The surface this antibody covers runs from an acidic, partly greasy loop near the target's N-terminus, along a lysine-rich helix, to a patch of glutamates around a proline. The target is an XRE family transcriptional regulator from Verrucomicrobiota, possibly a single domain of it. Nothing here has been measured: structures and binding effects alike are a model's predictions.

Target sequence: MNDEFVAEGKLAGLAKKFRTASGKTRAQSARDMGIKQPSIFHAEESPELTFVKLRKRMIEAYSGYRVEGPFYRLVEK

Starting antibody Fv: VH: QVQLQESGGDLVKPGGSLRLSCAASGFTFSRYSMNWVRQAPGKGLEWLSSISGRILFINYADSVKGRFTISRDNAKNSLYLQMNSLRAEDTAVYYCAREKEQFLFDQILKYWGQGTLVTVSS VL: QSALTQPPSASGSPGQSVTISCTGTSSDVRYYFDVSWYQQHPGKAPKLMIYEDSKRPSGVPDRFSGSKSGNTASLTVSGLQAEDEADYFCSSDDNSLNVVFGGGTKLTVL

Modelled complex:
């Protein structure tokens, strides 16, 4: 397997990491995505807010990865 | 039985270099993210770096970025920390730690080695 | 320098409960991030006691419990025993994939 899983709470930090590594500012990223700059800010800085789709878009746009999920693991009691 | 054993701690002069190793056993090493954490004598814990199992994600604390390099050799079940430009404040016990779940990058440090002492002194 | 503030010490008598607090003090460590707790006996490596604010790994007794409200997380040790005397560290992430530890709390059993 050549893929890895990340905790959903890490998506915000990963989006920020890959955007920064690509040399894009938040303003440039907002233009790339066709959205408002505060949405980029919240997607990166507020992992508790519902920005999963935008975080995935940013990761896919600024890295070589596709993001699949969410998935859940069922564990016996 | 998950086991992690650090080695390579030594006395070194300021400006010097040192390479730490962490030998892993009892689990499929390549499936787990690994971390380095240090503790200065009588002080608290300081996270230094994470590296994912497939080396897709590498992160450093600002205090060591540019001076320390984390790496792993999955064929040898070994984690490394190359430390350059050492300073007196780098004096600490250095721990390697394995994250909780295979295949998952979560930075929850479930298994720890016993540590190796690095002393940076003139 | 830690963005998570813990009291430097806490104490209780055997059989009692003690709560250790962990408060975020910067915008990079907010009440929205998951908190873990680690126990460290002298000369030993840390041991994970709580993750995701309140979950216990297998083998950690249920007298250790975690909670979080606002930007403050709490570790509660009930039924205090002599072996609980140790240092306790909280940890959380920031938005740059760094792990941040609190300064630690020395728990003394009287």
């Amino acid at each position: 397997m050549n893929d890895e899983f990340v905790a959903e709470g890490k998506l915000a930090g990963l989006a920020k990491k890959f955007r920064t590594a690509s040399g894009k500012t938040r303003a440039q990223s907002a233009r790339d995505m066709g959205i408002k700059q505060p949405s980029i800010f919240h997607a990166e800085e507020s992992p508790e807010l519902t920005f999963v789709k935008l975080r995935k878009r940013m990761i896919e746009a600024y890295s070589g990865y596709r993001v699949e999920g969410p998935f859940y693991r069922l564990v016996e009691k | 039985q998950v086991q992690l054993q650090e080695s390579g701690g030594d006395l070194v002069k300021p400006g010097g270099s040192l390479r730490l190793s962490c030998a892993a056993s009892g689990f499929t090493f390549s499936r787990y993210s690994m971390n380095w954490v240090r503790q200065a004598p009588g002080k608290g814990l300081e996270w230094l770096s994470s590296i994912s199992g497939r080396i897709l994600f590498i992160n450093y604390a600002d205090s060591v970025k540019g001076r320390f390099t984390i790496s792993r050799d999955n064929a040898k079940n070994s984690l490394y920390l190359q430390m350059n430009s050492l300073r007196a404040e780098d004096t600490a016990v250095y721990y390697c730690a394995r994250e909780k779940e295979q295949f998952l990058f979560d930075q929850i440090l479930k298994y720890w080695g016993q540590g190796t002492l690095v002393t940076v002194s003139s | 320098q830690s963005a998570l503030t813990q009291p430097p010490s806490a104490s209780g008598s055997p059989g009692q409960s003690v709560t250790i607090s962990c408060t975020g003090t910067s915008s990079d460590v907010r009440y929205y991030f998951d908190v873990s707790w680690y126990q460290q006996h002298p000369g030993k490596a840390p041991k994970l006691m709580i993750y995701e604010d309140s979950k216990r790994p297998s083998g950690v007794p249920d007298r250790f419990s975690g909670s979080k409200s606002g930007n403050t997380a709490s570790l509660t040790v009930s039924g205090l025993q002599a072996e609980d005397e140790a240092d306790y560290f909280c940890s959380s992430d920031d938005n740059s994939l760094n792990v941040v530890f609190g300064g630690g709390t020395k728990l003394t059993v009287l």

H: and L: mark heavy- and light-chain residues, numbered sequentially along each chain. Target residues carry no prefix.

The first step combines H:S52K and L:L97P. The serine hydrogen-bonds to E4, while the leucine rests against K10, G13, L14 and K17 on the helix. The variant shows far poorer predicted binding and has no reliable pose. Lysine may crowd the site, or proline may distort CDR-L3.

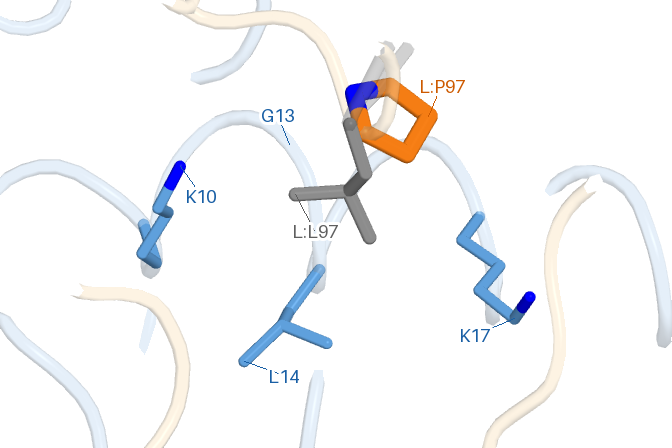
L:L97P laid onto the earlier pose by K10, G13, L14 and K17, with the old side chain gray, the new one orange and target residues blue. Throughout, dashed lines are the polar contacts of just the one model drawn; the text goes by what most predictions agree on, which may be fewer bonds.

Next come H:F105R and L:L97R. The phenylalanine touches V6 and K10, and its backbone pairs with F5 and A7. With these in place, the target is predicted to be engaged far worse than by the best design so far. No convincing pose emerges, plausibly because positive charges replace greasy groups beside lysines.

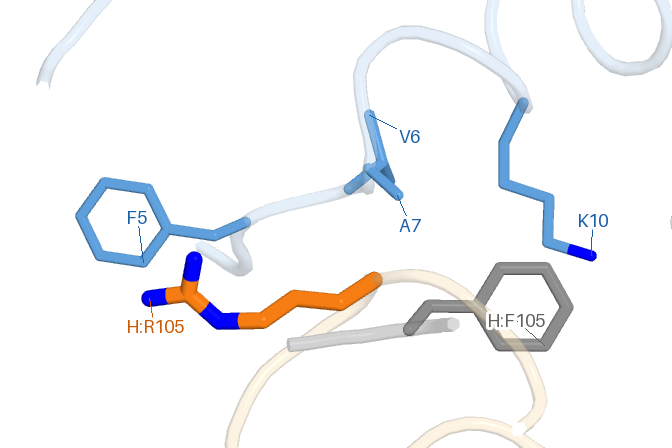
H:F105R laid onto the earlier pose near F5, V6, A7 and K10.

H:F103D and H:F105V replace the phenylalanines of CDR-H3. H:F103 lies against F5 and pairs with its backbone. Predicted binding deteriorates, and the pose is uncertain. Both replacements offer less nonpolar surface, which may matter around F5 and V6.

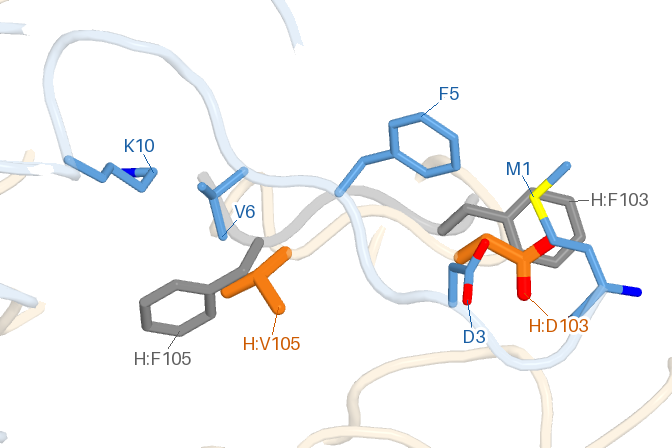
H:F103D and H:F105V with M1, D3, F5, V6 and K10.

H:Q107G removes a glutamine that leans on K10 and hydrogen-bonds to it, while L:R30G removes an arginine that grazes E45. The computed outcome is a loss, with no dependable pose. Giving up the K10 bond seems the likelier cost.

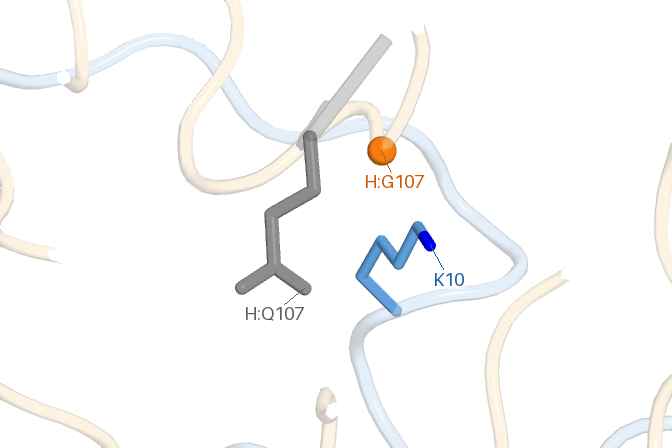
H:Q107G beside K10.

L:R30N and L:L97W revisit the arginine near E45 and the leucine on the helix. This variant shows poorer predicted binding. The asparagine makes no lasting contact. Tryptophan reaches V6 but loses K17, and H:F105 comes off K10, although L:N95 gains a bond to E44's backbone. The large ring may fit awkwardly here.

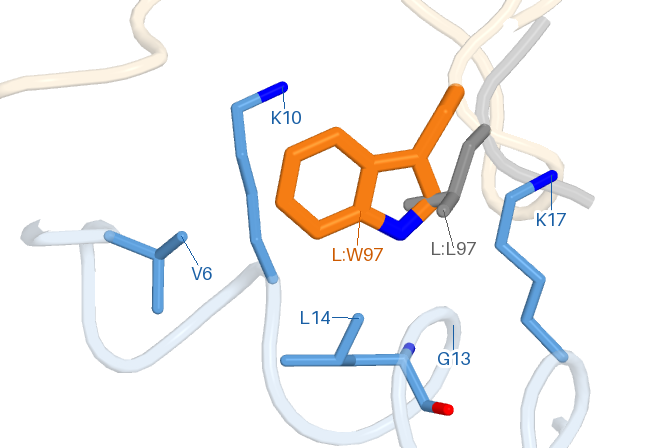
L:L97W among V6, K10, G13, L14 and K17.

The next step pairs H:R54A with L:L97K. The arginine hydrogen-bonds to M1's backbone, lies against E4 and bonds to it through its own backbone. With both in place, modelled engagement is far worse, and the pose is unresolved. Alanine shortens the reach toward the N-terminus and lysine puts charge beside K10 and K17, so either could be responsible.

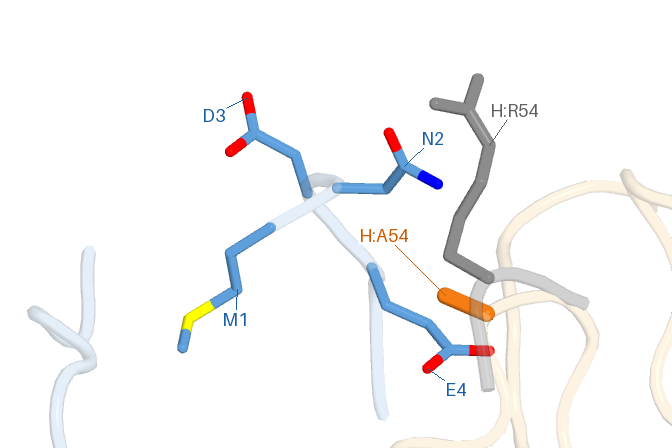
H:R54A near M1, N2, D3 and E4.

H:R54Q and L:R30K swap the arginines that contact M1 and E4 and brush E45, respectively. Predicted binding remains comparable. Glutamine keeps the E4 contacts and hydrogen-bonds to N2, while lysine skims E45 and S46. A long, neutral polar side chain apparently can serve at H:54.

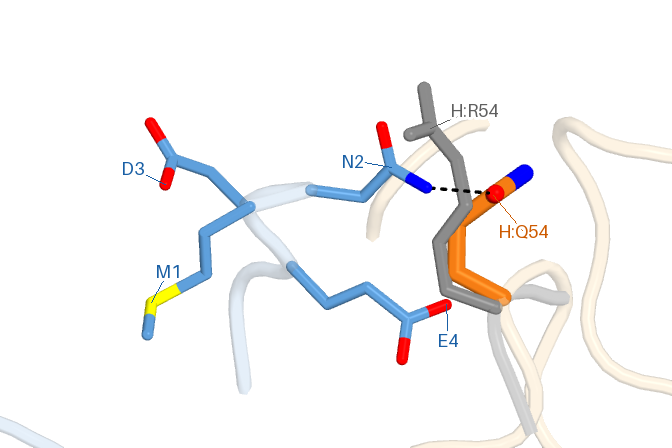
H:R54Q with M1, N2, D3 and E4.

H:I58Q alters a residue whose backbone bonds to K17, and L:L97A trims the leucine on the helix. The predicted result is a loss, without a trustworthy pose. Alanine probably covers too little of the helix, though the glutamine may contribute.

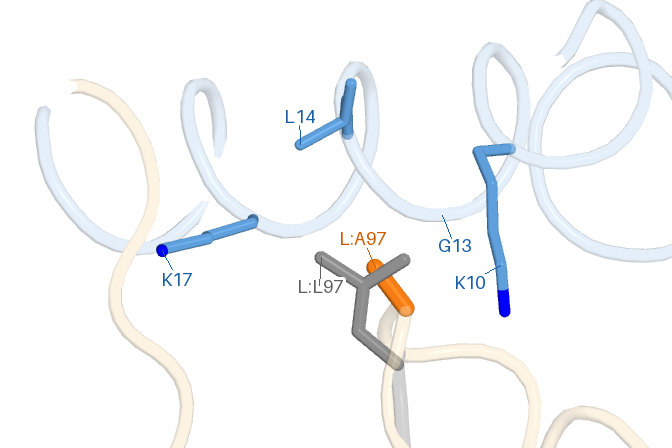
L:L97A facing K10, G13, L14 and K17.

H:I58V revisits that K17 partner, alongside L:S96A, whose serine hydrogen-bonds to K16. The variant shows essentially unchanged predicted binding. Valine preserves the backbone bond, alanine lets go of K16, and H:R54 picks up N2. The serine's bond looks dispensable.

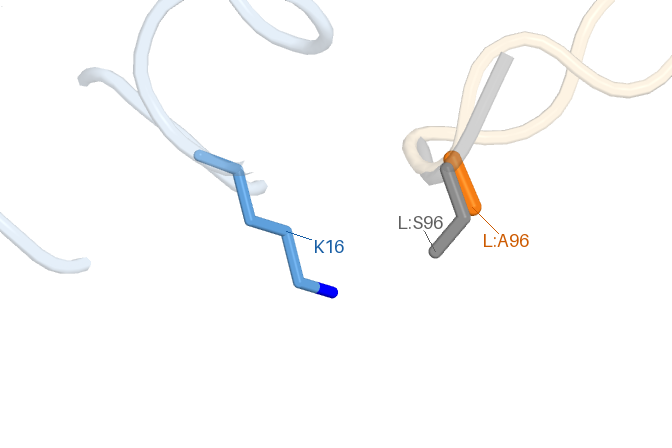
L:S96A beside K16.

H:G53A adds a methyl where the backbone bonds to E4, and L:R30G again removes the arginine near E45. With these, the target is engaged about as well, by prediction, as by the best design so far. The E4 bond survives, and the glycine makes no stable contact. This tolerance points to H:Q107G as the cause of the earlier loss.

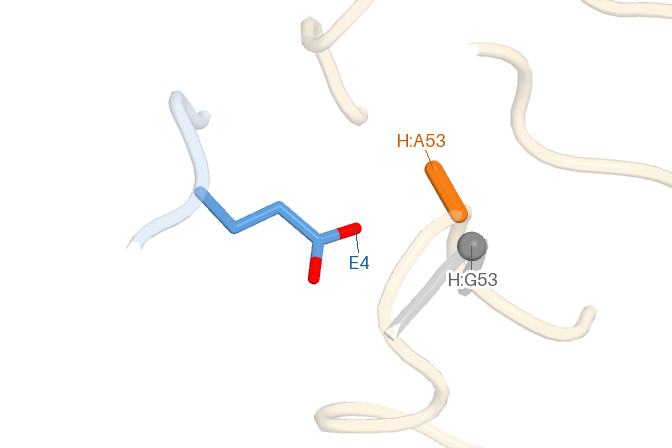
H:G53A beside E4.

H:S52G and L:S96N replace the serines that bond to E4 and K16. Predicted binding improves, and both changes are carried forward. Asparagine keeps the K16 bond. H:52 and H:G53 lose their E4 bonds, but H:R54 now bonds to D3's backbone and L:N95 to E44's. Glycine may let CDR-H2 settle differently, though neither change is tested alone.

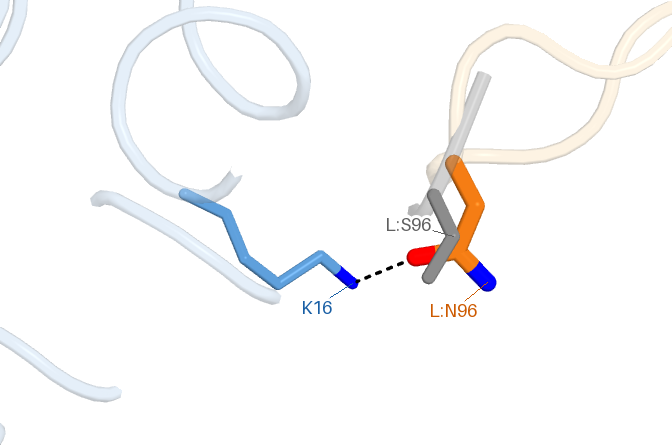
L:S96N beside K16.

On this new background come H:R54E and H:F105L. The arginine now forms a salt bridge with D3, and the phenylalanine still touches V6 and K10. The computed outcome is a large loss. Glutamate merely rests against N2, while leucine keeps V6 and the F5 backbone pairing but loses K10. An acid near D3 and E4 is probably unwelcome, and the lost K10 contact may add to the cost.

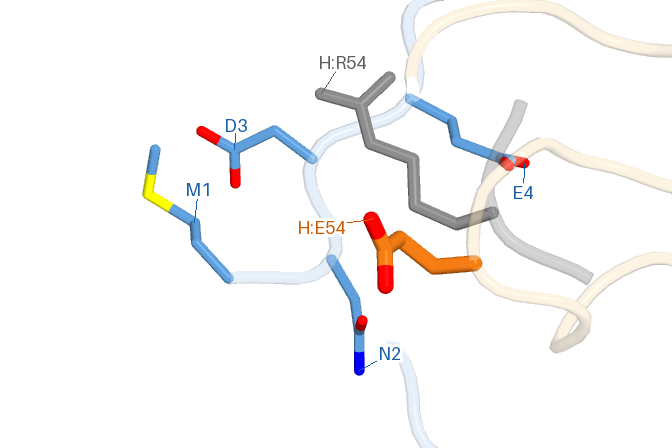
H:R54E near M1, N2, D3 and E4.

H:I55L changes a residue with no persistent contact, and H:F57L one that now touches E4 and L14. The variant shows better predicted binding and becomes the best design so far. H:L55 nestles against N2, D3, E4 and Y65 and makes a backbone bond to E4, while H:L57 meets F18 and Y65. Together, the leucines seem to fit this aromatic patch and the neighboring loop more closely.

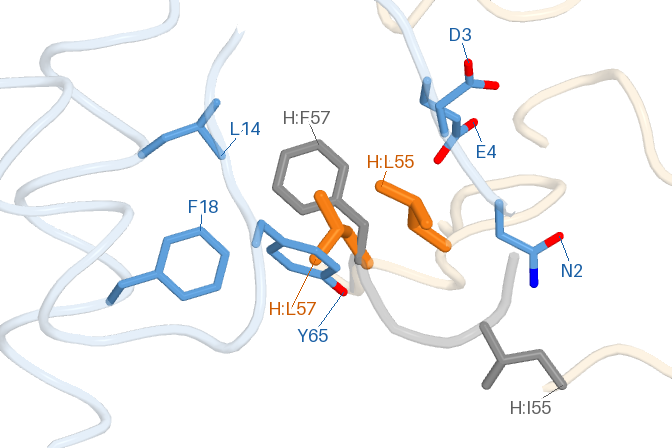
H:I55L and H:F57L with N2, D3, E4, L14, F18 and Y65, the old binder laid onto the new pose.

H:R54Y replaces the D3 salt-bridge partner. L:N95E replaces an asparagine that touches P47, bonds to E44's backbone and uses its own backbone to bond to K16. With these in place, modelled engagement is far worse. Tyrosine touches only N2, and glutamate keeps P47 but sits close to E45. H:L55 also loses N2 and D3, and L:L97 loses K17. A broken salt bridge and like-charge repulsion probably both hurt.

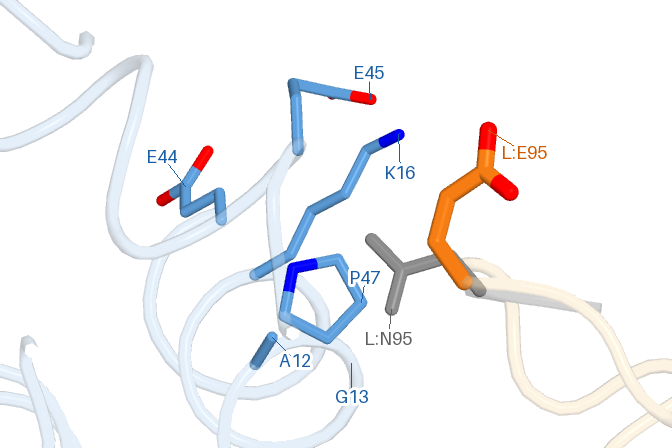
L:N95E with A12, G13, K16, E44, E45 and P47.

H:F103I changes a residue that pairs with F5's backbone, and H:I108T one without a regular target contact. Predicted binding improves, so both are kept. Isoleucine lies against F5, and H:L104 takes over the backbone pairing and touches E4. H:F105 gives up F5 and V6 but gains a backbone bond to K10. CDR-H3 appears to shift along the target's loop, and the contacts do not explain any role for the threonine.

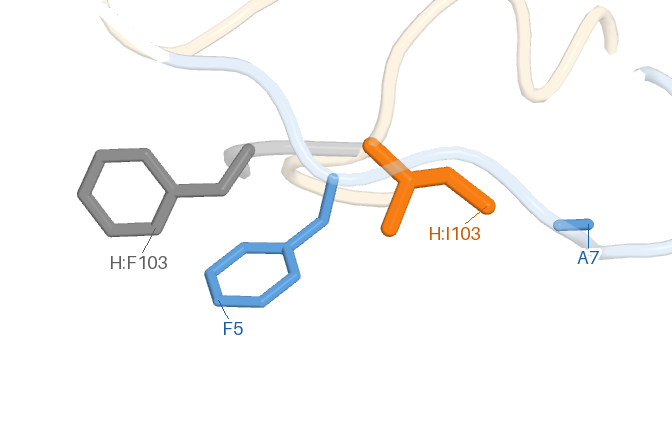
H:F103I near F5 and A7, the old binder laid onto the new pose.

That design is the overall best, with a confidently modelled interface and far better predicted binding than the start. It carries H:S52G, H:I55L, H:F57L, H:F103I, H:I108T and L:S96N.

Final sequence: VH: QVQLQESGGDLVKPGGSLRLSCAASGFTFSRYSMNWVRQAPGKGLEWLSSIGGRLLLINYADSVKGRFTISRDNAKNSLYLQMNSLRAEDTAVYYCAREKEQILFDQTLKYWGQGTLVTVSS VL: QSALTQPPSASGSPGQSVTISCTGTSSDVRYYFDVSWYQQHPGKAPKLMIYEDSKRPSGVPDRFSGSKSGNTASLTVSGLQAEDEADYFCSSDDNNLNVVFGGGTKLTVL

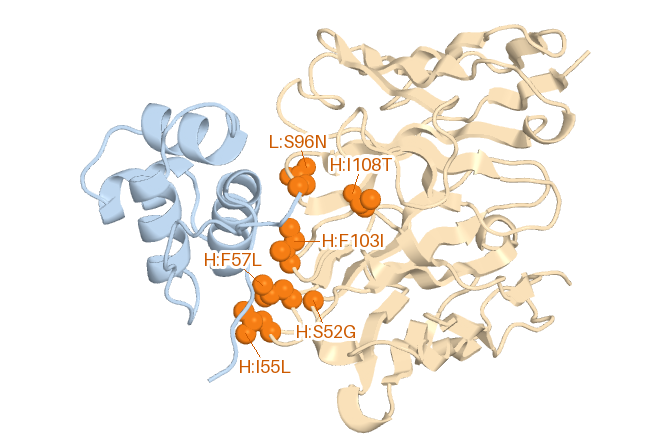
The final complex, with the target pale blue, the binder pale orange and side chains that differ from the start as orange spheres.

Since every step changed two residues, preferences at single positions are inferences. The predictions favor aliphatic side chains on the target's greasy spots: leucines at H:55 and H:57 by Y65 and F18, isoleucine at H:103 by F5, and leucine at H:104 by V6. They also favor keeping L:L97 on the helix and phenylalanine at H:105, since every variant replacing either fared worse.

Around these, the favored design meets charges with complementary partners: H:R54 for D3, H:E101 for R73, L:D93 and H:Q107 for K10, L:N96 for K16 and H:N59 for K17. Neutral L:N95 suits the glutamate patch, glycine at H:52 accompanies a gain, and L:30 tolerates variety. The changes to avoid are acids facing D3, E4 or E45, positive charges beside K10 and K17, and stripping away the side chain at H:107.